User: This nanobody sits on a START domain protein from Haloquadratum walsbyi. What surface does it cover?

Target: MTTNPAFEHTPDGRKIVVGRELSVGRDIAWNLLRNTQQWTEWGPSVRAVECNQQFIDIDTTGRVQTVGGLWLPFEITSCLSYRWHWRVMKLPATGHRVDQPSTGSPREGCRVIFELPILAAWYIPVCSRALDRIESILL

Starting binder: QVQLVESGGGLVRTGGSLRLSCAASGSTSGLYGMKWYRQAPGLQREWIATISRRGFPYYASSVEGRFTGSRENEETVYLYLNNLEPEDTAVYYCEVEDKETRQYYWGQGTQVTVSS

A model of the two together, with the target as the first chain:
């Protein structure tokens, strides 16, 4: 139940994954990750969000404000089966998913995972901090 | 060592309301937030709500909109049960997990009975 970076093949290619087991139901974690009103609470790189949809779906668009104050456009490029992926400034960005727990029921546990391009390994600490925040929000 | 005590159960009519409380005692500083479960006769225990350590509440779909959770302090949470129906009849339990040991603690439960 610790955060250990690893490599996985994903629908968007081979990625670095940063994940954590949490004692929270899969759907609850999933809804937190899709809720744009909560992105500033768990996303260390997100200062503000402008989006007309509270919960994202495929093709949802909007803008995120970086910690430096710049507003960057985003588009959700996939959002199904407990995984979503997006583009920011039209560049592929992080993947977000919630897997079944390694043991026990998905109603009581899950594994929250961030997927990074291999060249973005410098972002691993940011993902670990996001997982800390998610744990703090939900547990 | 942690002990949990639920209270506030009772007999109410359909459409009625109750407030349950869960109080933790003992070595409570290392605990995650409190979860509420219920178990109706002949059924498996069902998760219904969580009030996180920070006081963030969330609910199972079966009770969302009718039940409301809140945290009074680090040791005590409430669960407000509104618009109760006979199907809500169950023993209600609270549960907490220790962050370090991952050990789970359960209360003994409080009975809620909803009459027609």
């Amino acid at each position: 139940m610790t955060t250990n970076p690893a490599f996985e093949h994903t629908p968007d290619g081979r990625k670095i994954v940063v994940g954590r087991e949490l004692s929270v139901g899969r759907d609850i974690a999933w809804n937190l990750l899709r809720n744009t009103q909560q992105w500033t609470e768990w996303g260390p790189s997100v200062r503000a969000v402008e989006c007309n949809q509270q919960f994202i779906d495929i093709d949802t668009t909007g803008r995120v404000q970086t910690v430096g104050g710049l507003w960057l456009p985003f588009e959700i490029t996939s959002c199904l089966s407990y995984r979503w992926h997006w583009r920011v400034m039209k560049l592929p960005a992080t993947g977000h998913r919630v897997d079944q727990p390694s043991t026990g029921s998905p109603r009581e546990g899950c594994r929250v995972i961030f997927e990074l391009p291999i060249l973005a390994a410098w972002y691993i600490p940011v993902c670990s901090r996001a997982l800390d925040r998610i744990e703090s929000i939900l547990l | 060592q942690v002990q949990l005590v639920e209270s506030g159960g009772g007999l109410v009519r359909t459409g009625g309301s109750l407030r349950l409380s869960c109080a933790a005692s003992g070595s409570t500083s290392g605990l995650y937030g409190m979860k509420w479960y219920r178990q109706a006769p002949g059924l498996q225990r069902e998760w219904i709500a969580t009030i996180s350590r920070r006081g963030f509440p969330y609910y199972a779909s079966s009770v969302e909109g009718r039940f409301t959770g809140s945290r009074e302090n680090e040791e005590t949470v409430y669960l407000y049960l509104n618009n109760l129906e006979p199907e809500d009849t169950a023993v209600y339990y609270c549960e907490v997990e220790d962050k370090e040991t991952r050990q789970y603690y359960w209360g003994q439960g409080t009975q809620v009975t909803v009459s027609s």

Reply: Mainly the target's C-terminal helix end and last residue, E135 to L139, plus nearby S23, V24 and I28. The patch mixes hydrophobic side chains with exposed hydrogen-bonding groups. All structures and outcomes here are predictions, untested by experiment. Numbering is sequential along each chain, and each design edits the best binder so far, called the reference.

User: True or false: R to V at position 54 with Y to R at position 104 weakens binding.

Reply: False, predicted binding strengthens, and this becomes the reference. In CDR2, V54 keeps contact with target I137 but gives up R54's salt bridge to target E41. In CDR3, Y104 only grazed target S23, and R104 has no steady partner. Hydrogen bonds to target S23 also disappear, so the contacts don't explain the gain.

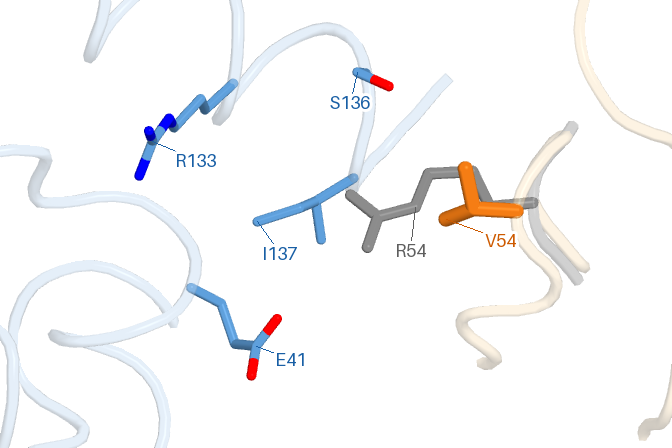
R to V at position 54 beside target E41, S136 and I137, with the old side chain gray, the new orange and target residues blue. Only one of the repeated predictions is pictured each time, with dashes for its possible hydrogen bonds; the text goes by what most predictions agree on, which may be fewer bonds.

User: Does S to G at position 52 leave binding unchanged?

Reply: Yes, it is predicted to be about unchanged, so the reference stays. Glycine loses serine's hydrogen bond to the target's I137 backbone and its packing against L138 and L139. New backbone bonds from binder G33 and R53 may compensate.

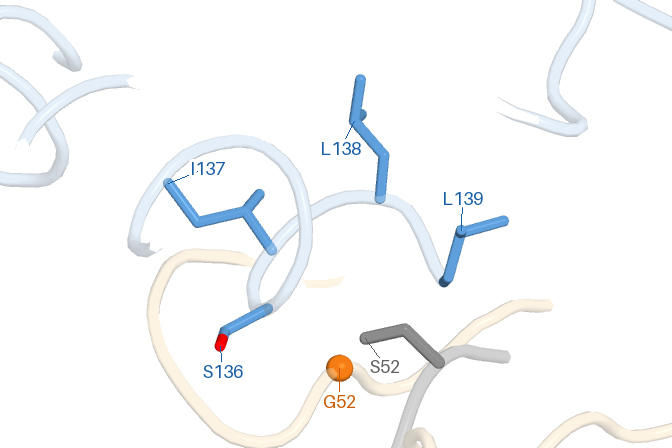
S to G at position 52 beside target S136 to L139.

User: Does G to K at position 33 with Y to Q at position 59 compromise binding?

Reply: Yes, severely in the prediction, and neither edit is kept. Binder G33 lay close to target L139, and Y59 brushed target I28. The new design cannot be placed reliably, so crowding by lysine is only a guess.

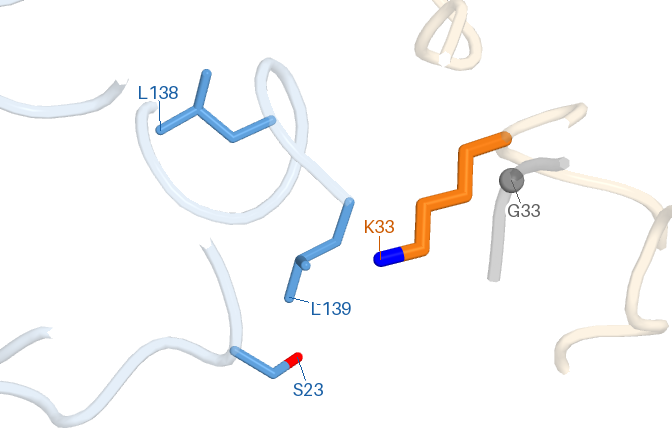
G to K at position 33 near target S23, L138 and L139.

User: Does S to A at position 52 give the target a stronger partner?

Reply: Yes, a stronger predicted partner, and the new reference. Alanine drops the bond to target I137 but still rests against L139, while binder K35 and E97 regain hydrogen bonds to target S23. Since glycine brought no gain, a methyl group may seat the loop better than either serine or no side chain.

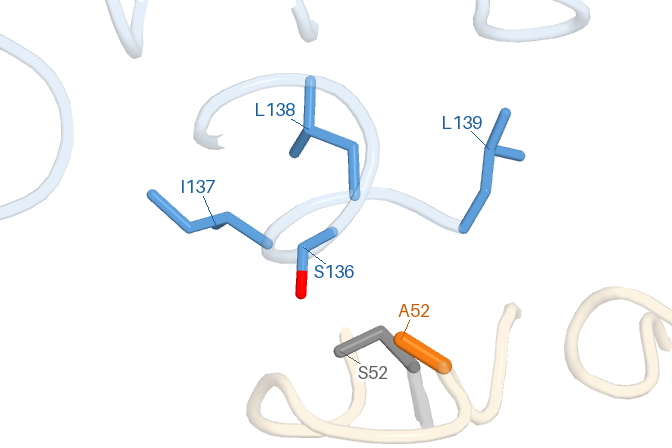
S to A at position 52 beside target S136 to L139.

User: True or false: E to D at position 97 with R to N at position 104 weakens binding.

Reply: True, modelled binding is far weaker, and the reference stands. There, binder E97 bonds to target S23, and R104 now forms a salt bridge with target E108. Both replacements lose these partners, plausibly because they are too short.

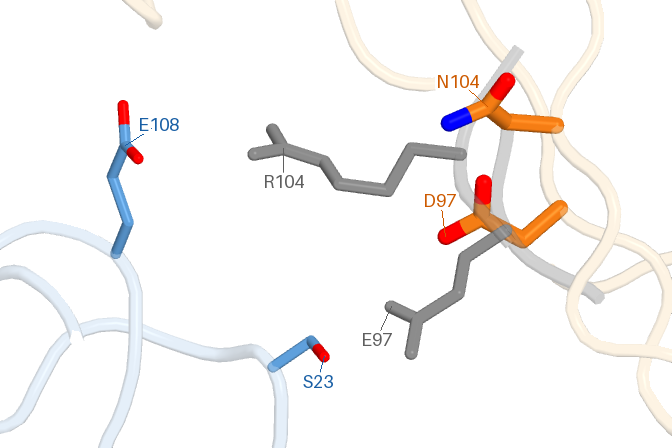
E to D at position 97 and R to N at position 104, with target S23 and E108.

User: Does Y to K at position 32 with V to L at position 54 leave binding unchanged?

Reply: No, predicted binding falls sharply, so both are dropped. In CDR1, Y32 hydrogen-bonds to target E135 and lies against E135 and L139, whereas lysine merely skims target S23. L54 gains packing with target S136, but the binder shifts and loses its bonds to S23. Losing the ring is a likely contributor.

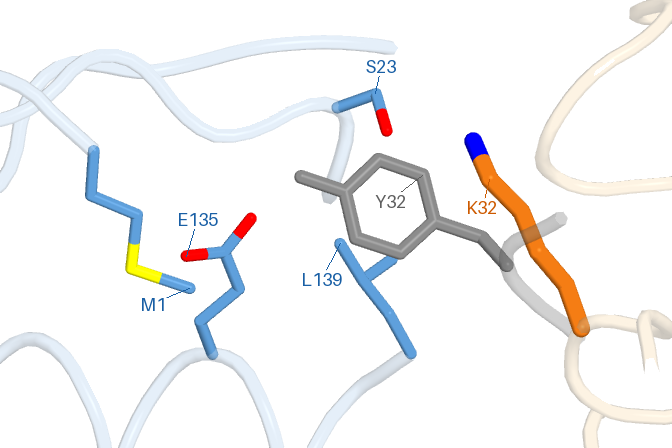
Y to K at position 32 near target S23, E135 and L139.

User: Does G to T at position 33 with R to N at position 102 compromise binding?

Reply: Yes, computed binding is far worse, and the reference holds. Its G33 makes a backbone hydrogen bond with target L139, while R102 only brushes target M1, E21 and S23. No dependable pose emerges, though threonine's branch might obstruct that close backbone approach.

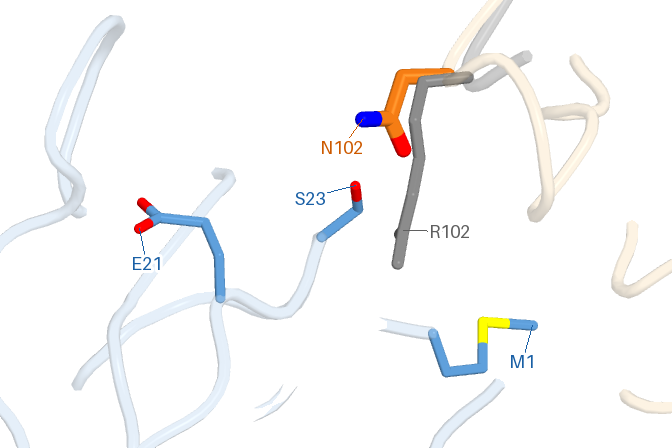
R to N at position 102 near target M1, E21 and S23, with the variant laid onto the earlier pose.

User: Could Y to H at position 32 with R to Y at position 104 give the target a stronger partner?

Reply: No, a much weaker one is predicted, and it is set aside. H32 retains tyrosine's contacts with target E135 and L139, but Y104 loses the salt bridge to target E108 and the pose shifts. The lost charge may matter, though the smaller ring could too.

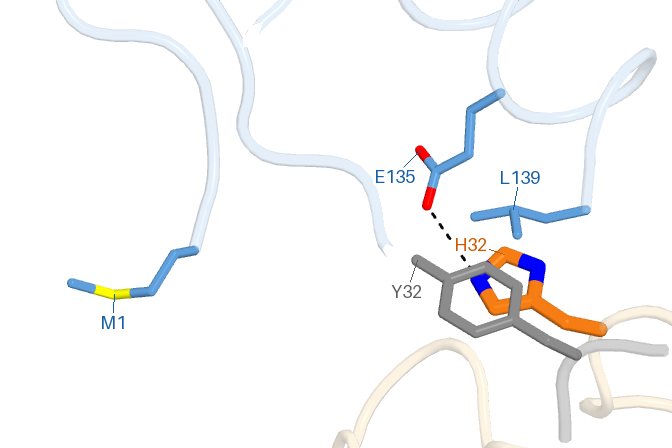
Y to H at position 32 near target M1, E135 and L139.

User: True or false: G to N at position 30 with Y to H at position 58 weakens binding.

Reply: False; predicted binding barely shifts, and the reference stays. Binder position 30 has no steady contact either way. H58 stops packing against target L138 but keeps tyrosine's bond to its backbone and contact with target I28. Binder R104's salt bridge also goes, so that bridge seems dispensable here.

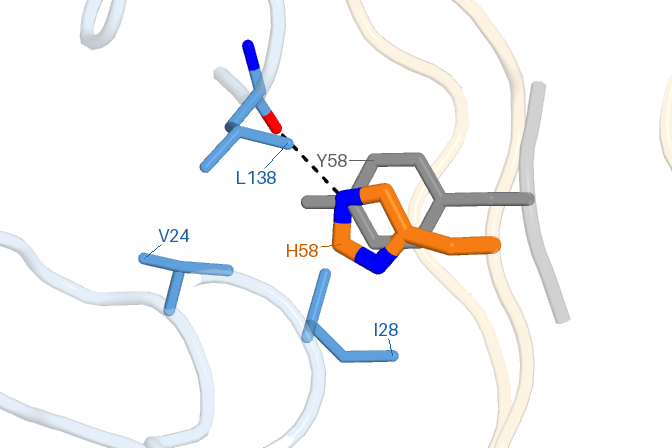
Y to H at position 58 beside target V24, I28 and L138.

User: Does V to K at position 54 with R to Y at position 104 leave binding unchanged?

Reply: No, modelled binding goes down, and the pair is not kept. K54 hydrogen-bonds to target S136, which valine hardly reached, but Y104 gives up the bridge to target E108. That loss may outweigh the new bond.

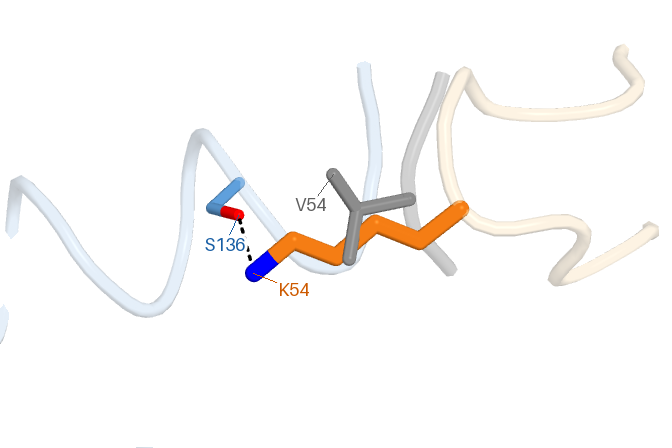
V to K at position 54 beside target S136.

User: Does R to A at position 102 with R to K at position 104 compromise binding?

Reply: Yes, the predicted loss is large, so the reference remains. A102 sheds light contacts around target S23, K104 fails to hold target E108, and the binder shifts. Positive charge alone may not replace arginine, though the two edits cannot be separated.

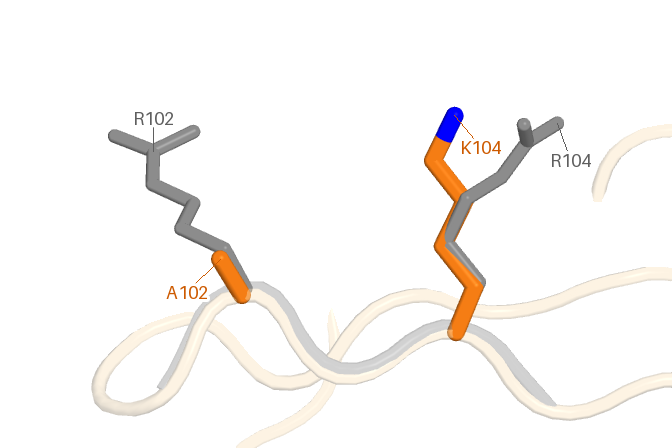
R to A at position 102 and R to K at position 104, with the old binder laid onto the new pose and no target residue close enough to draw.

User: Does A to L at position 52 with Y to F at position 58 make a stronger partner?

Reply: No, a roughly equivalent one is predicted, leaving the reference in place. F58 still packs against target I28 and L138 but lacks the hydroxyl for the backbone bond. L52 leaves target L139 and only grazes Q38 and I137. The binder docks differently, so this says little about what the original pose tolerates.

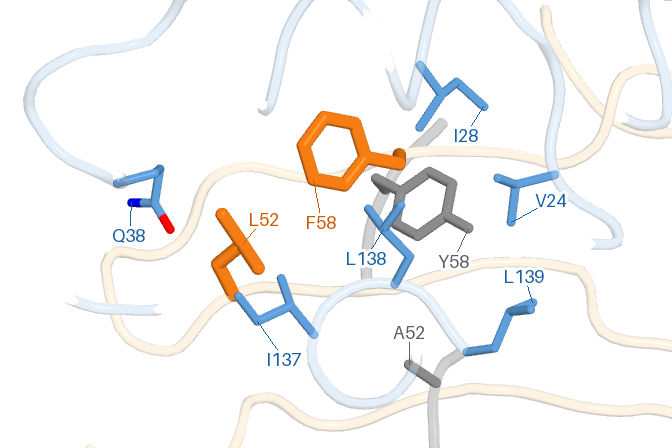
A to L at position 52 and Y to F at position 58, near target I28, Q38 and I137 to L139.

User: True or false: V to K at position 54 with P to A at position 57 weakens binding.

Reply: False, it is predicted to bind more strongly and becomes the reference. K54 again bonds to target S136, binder Y37 gains a bond to target E108, and A52 and F56 settle against target L138. Neither residue at position 57 makes steady contact, but removing proline may relax CDR2. K54 also appeared in a weaker design, so it cannot take the credit alone.

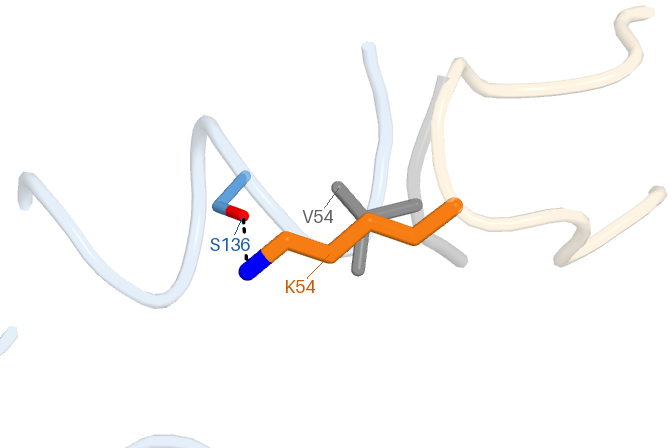
V to K at position 54 with target S136.

User: Does K to R at position 35 with T to R at position 50 leave binding unchanged?

Reply: Yes, computed binding is about level, and the reference stays. R35 loses lysine's bond to the target's S23 backbone. R50, replacing a threonine that skimmed target L138, takes over that bond and packs against target L139, apparently an even trade.

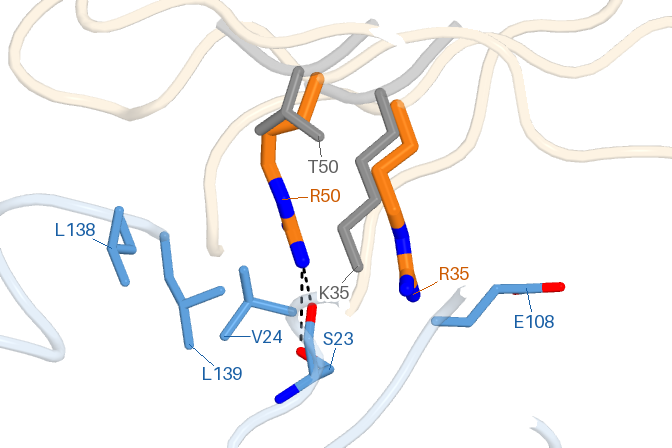
K to R at position 35 and T to R at position 50, near target S23, E108, L138 and L139.

User: Does R to H at position 53 with E to T at position 97 compromise binding?

Reply: Yes, expected binding is weaker, and neither is kept. The binder adopts another pose, without R53's backbone bond to target L139 or E97's bond to target S23. Threonine, like aspartate, may lack the reach.

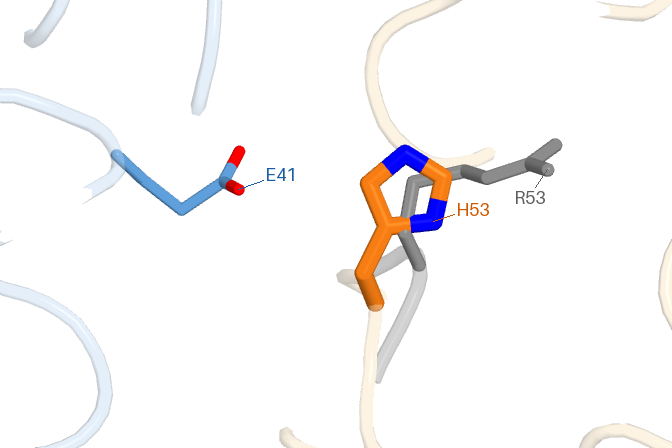
R to H at position 53 near target E41, with the old binder laid onto the new pose.

User: Would G to W at position 33 with R to S at position 104 give a stronger partner?

Reply: No, a far weaker one in the prediction, so it is discarded. The edits affect the backbone bond to target L139 and the salt bridge to target E108. Tryptophan probably has no room, but there is no trustworthy pose to confirm it.

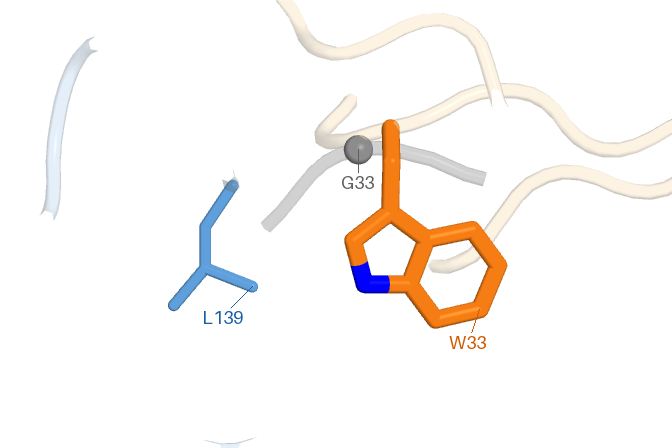
G to W at position 33 beside target L139.

User: True or false: Y to D at position 58 with Y to E at position 59 weakens binding.

Reply: True, predicted binding is much weaker, and the reference stands. D58 still touches target I28 but loses both packing and the hydrogen bond with L138. E59 loses a faint contact with target I28. Two carboxylates likely suit this hydrophobic patch poorly.

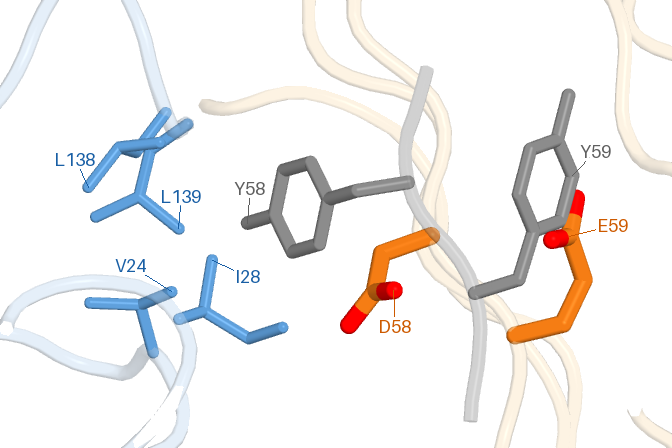
Y to D at position 58 and Y to E at position 59, near target V24, I28, L138 and L139.

User: Which design is best overall?

Reply: The one carrying A52, K54, A57 and R104, predicted to bind far better than the start, with a confidently modelled interface.

Its sequence: QVQLVESGGGLVRTGGSLRLSCAASGSTSGLYGMKWYRQAPGLQREWIATIARKGFAYYASSVEGRFTGSRENEETVYLYLNNLEPEDTAVYYCEVEDKETRQRYWGQGTQVTVSS

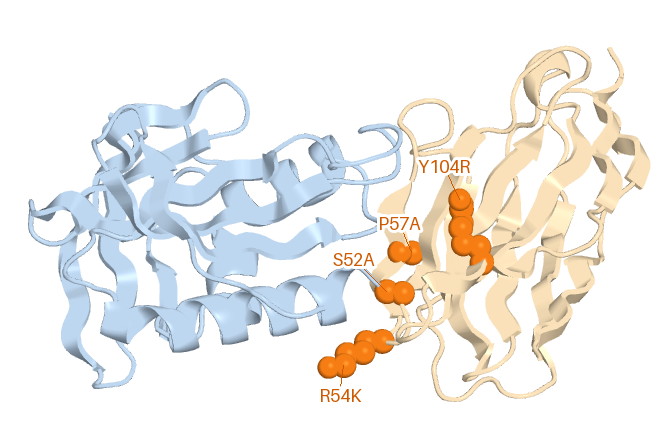
The whole complex, with the target pale blue, the binder pale orange and side chains that differ from the start as orange spheres.

User: What does this target want from a binder?

Reply: The predictions favor a close fit around the target's C-terminus. Binder Y32 covers target E135 and L139, while the backbones of binder G33 and R53 bond to L139. A small alanine suits position 52, the only position edited alone. Binder F56 and Y58 cover target L138, and position 58 seems to want a ring, as designs with histidine or phenylalanine hold level.

Around that core, they favor polar side chains with reach: binder K54, alongside A57, for target S136; binder K35, E97 and R102 for target S23; and binder Y37 and R104 for target E108.

They disfavor a side chain at binder position 33, replacing Y32 or R104, shortening E97, and acids at positions 58 and 59. Each of these warnings is inferred from paired edits.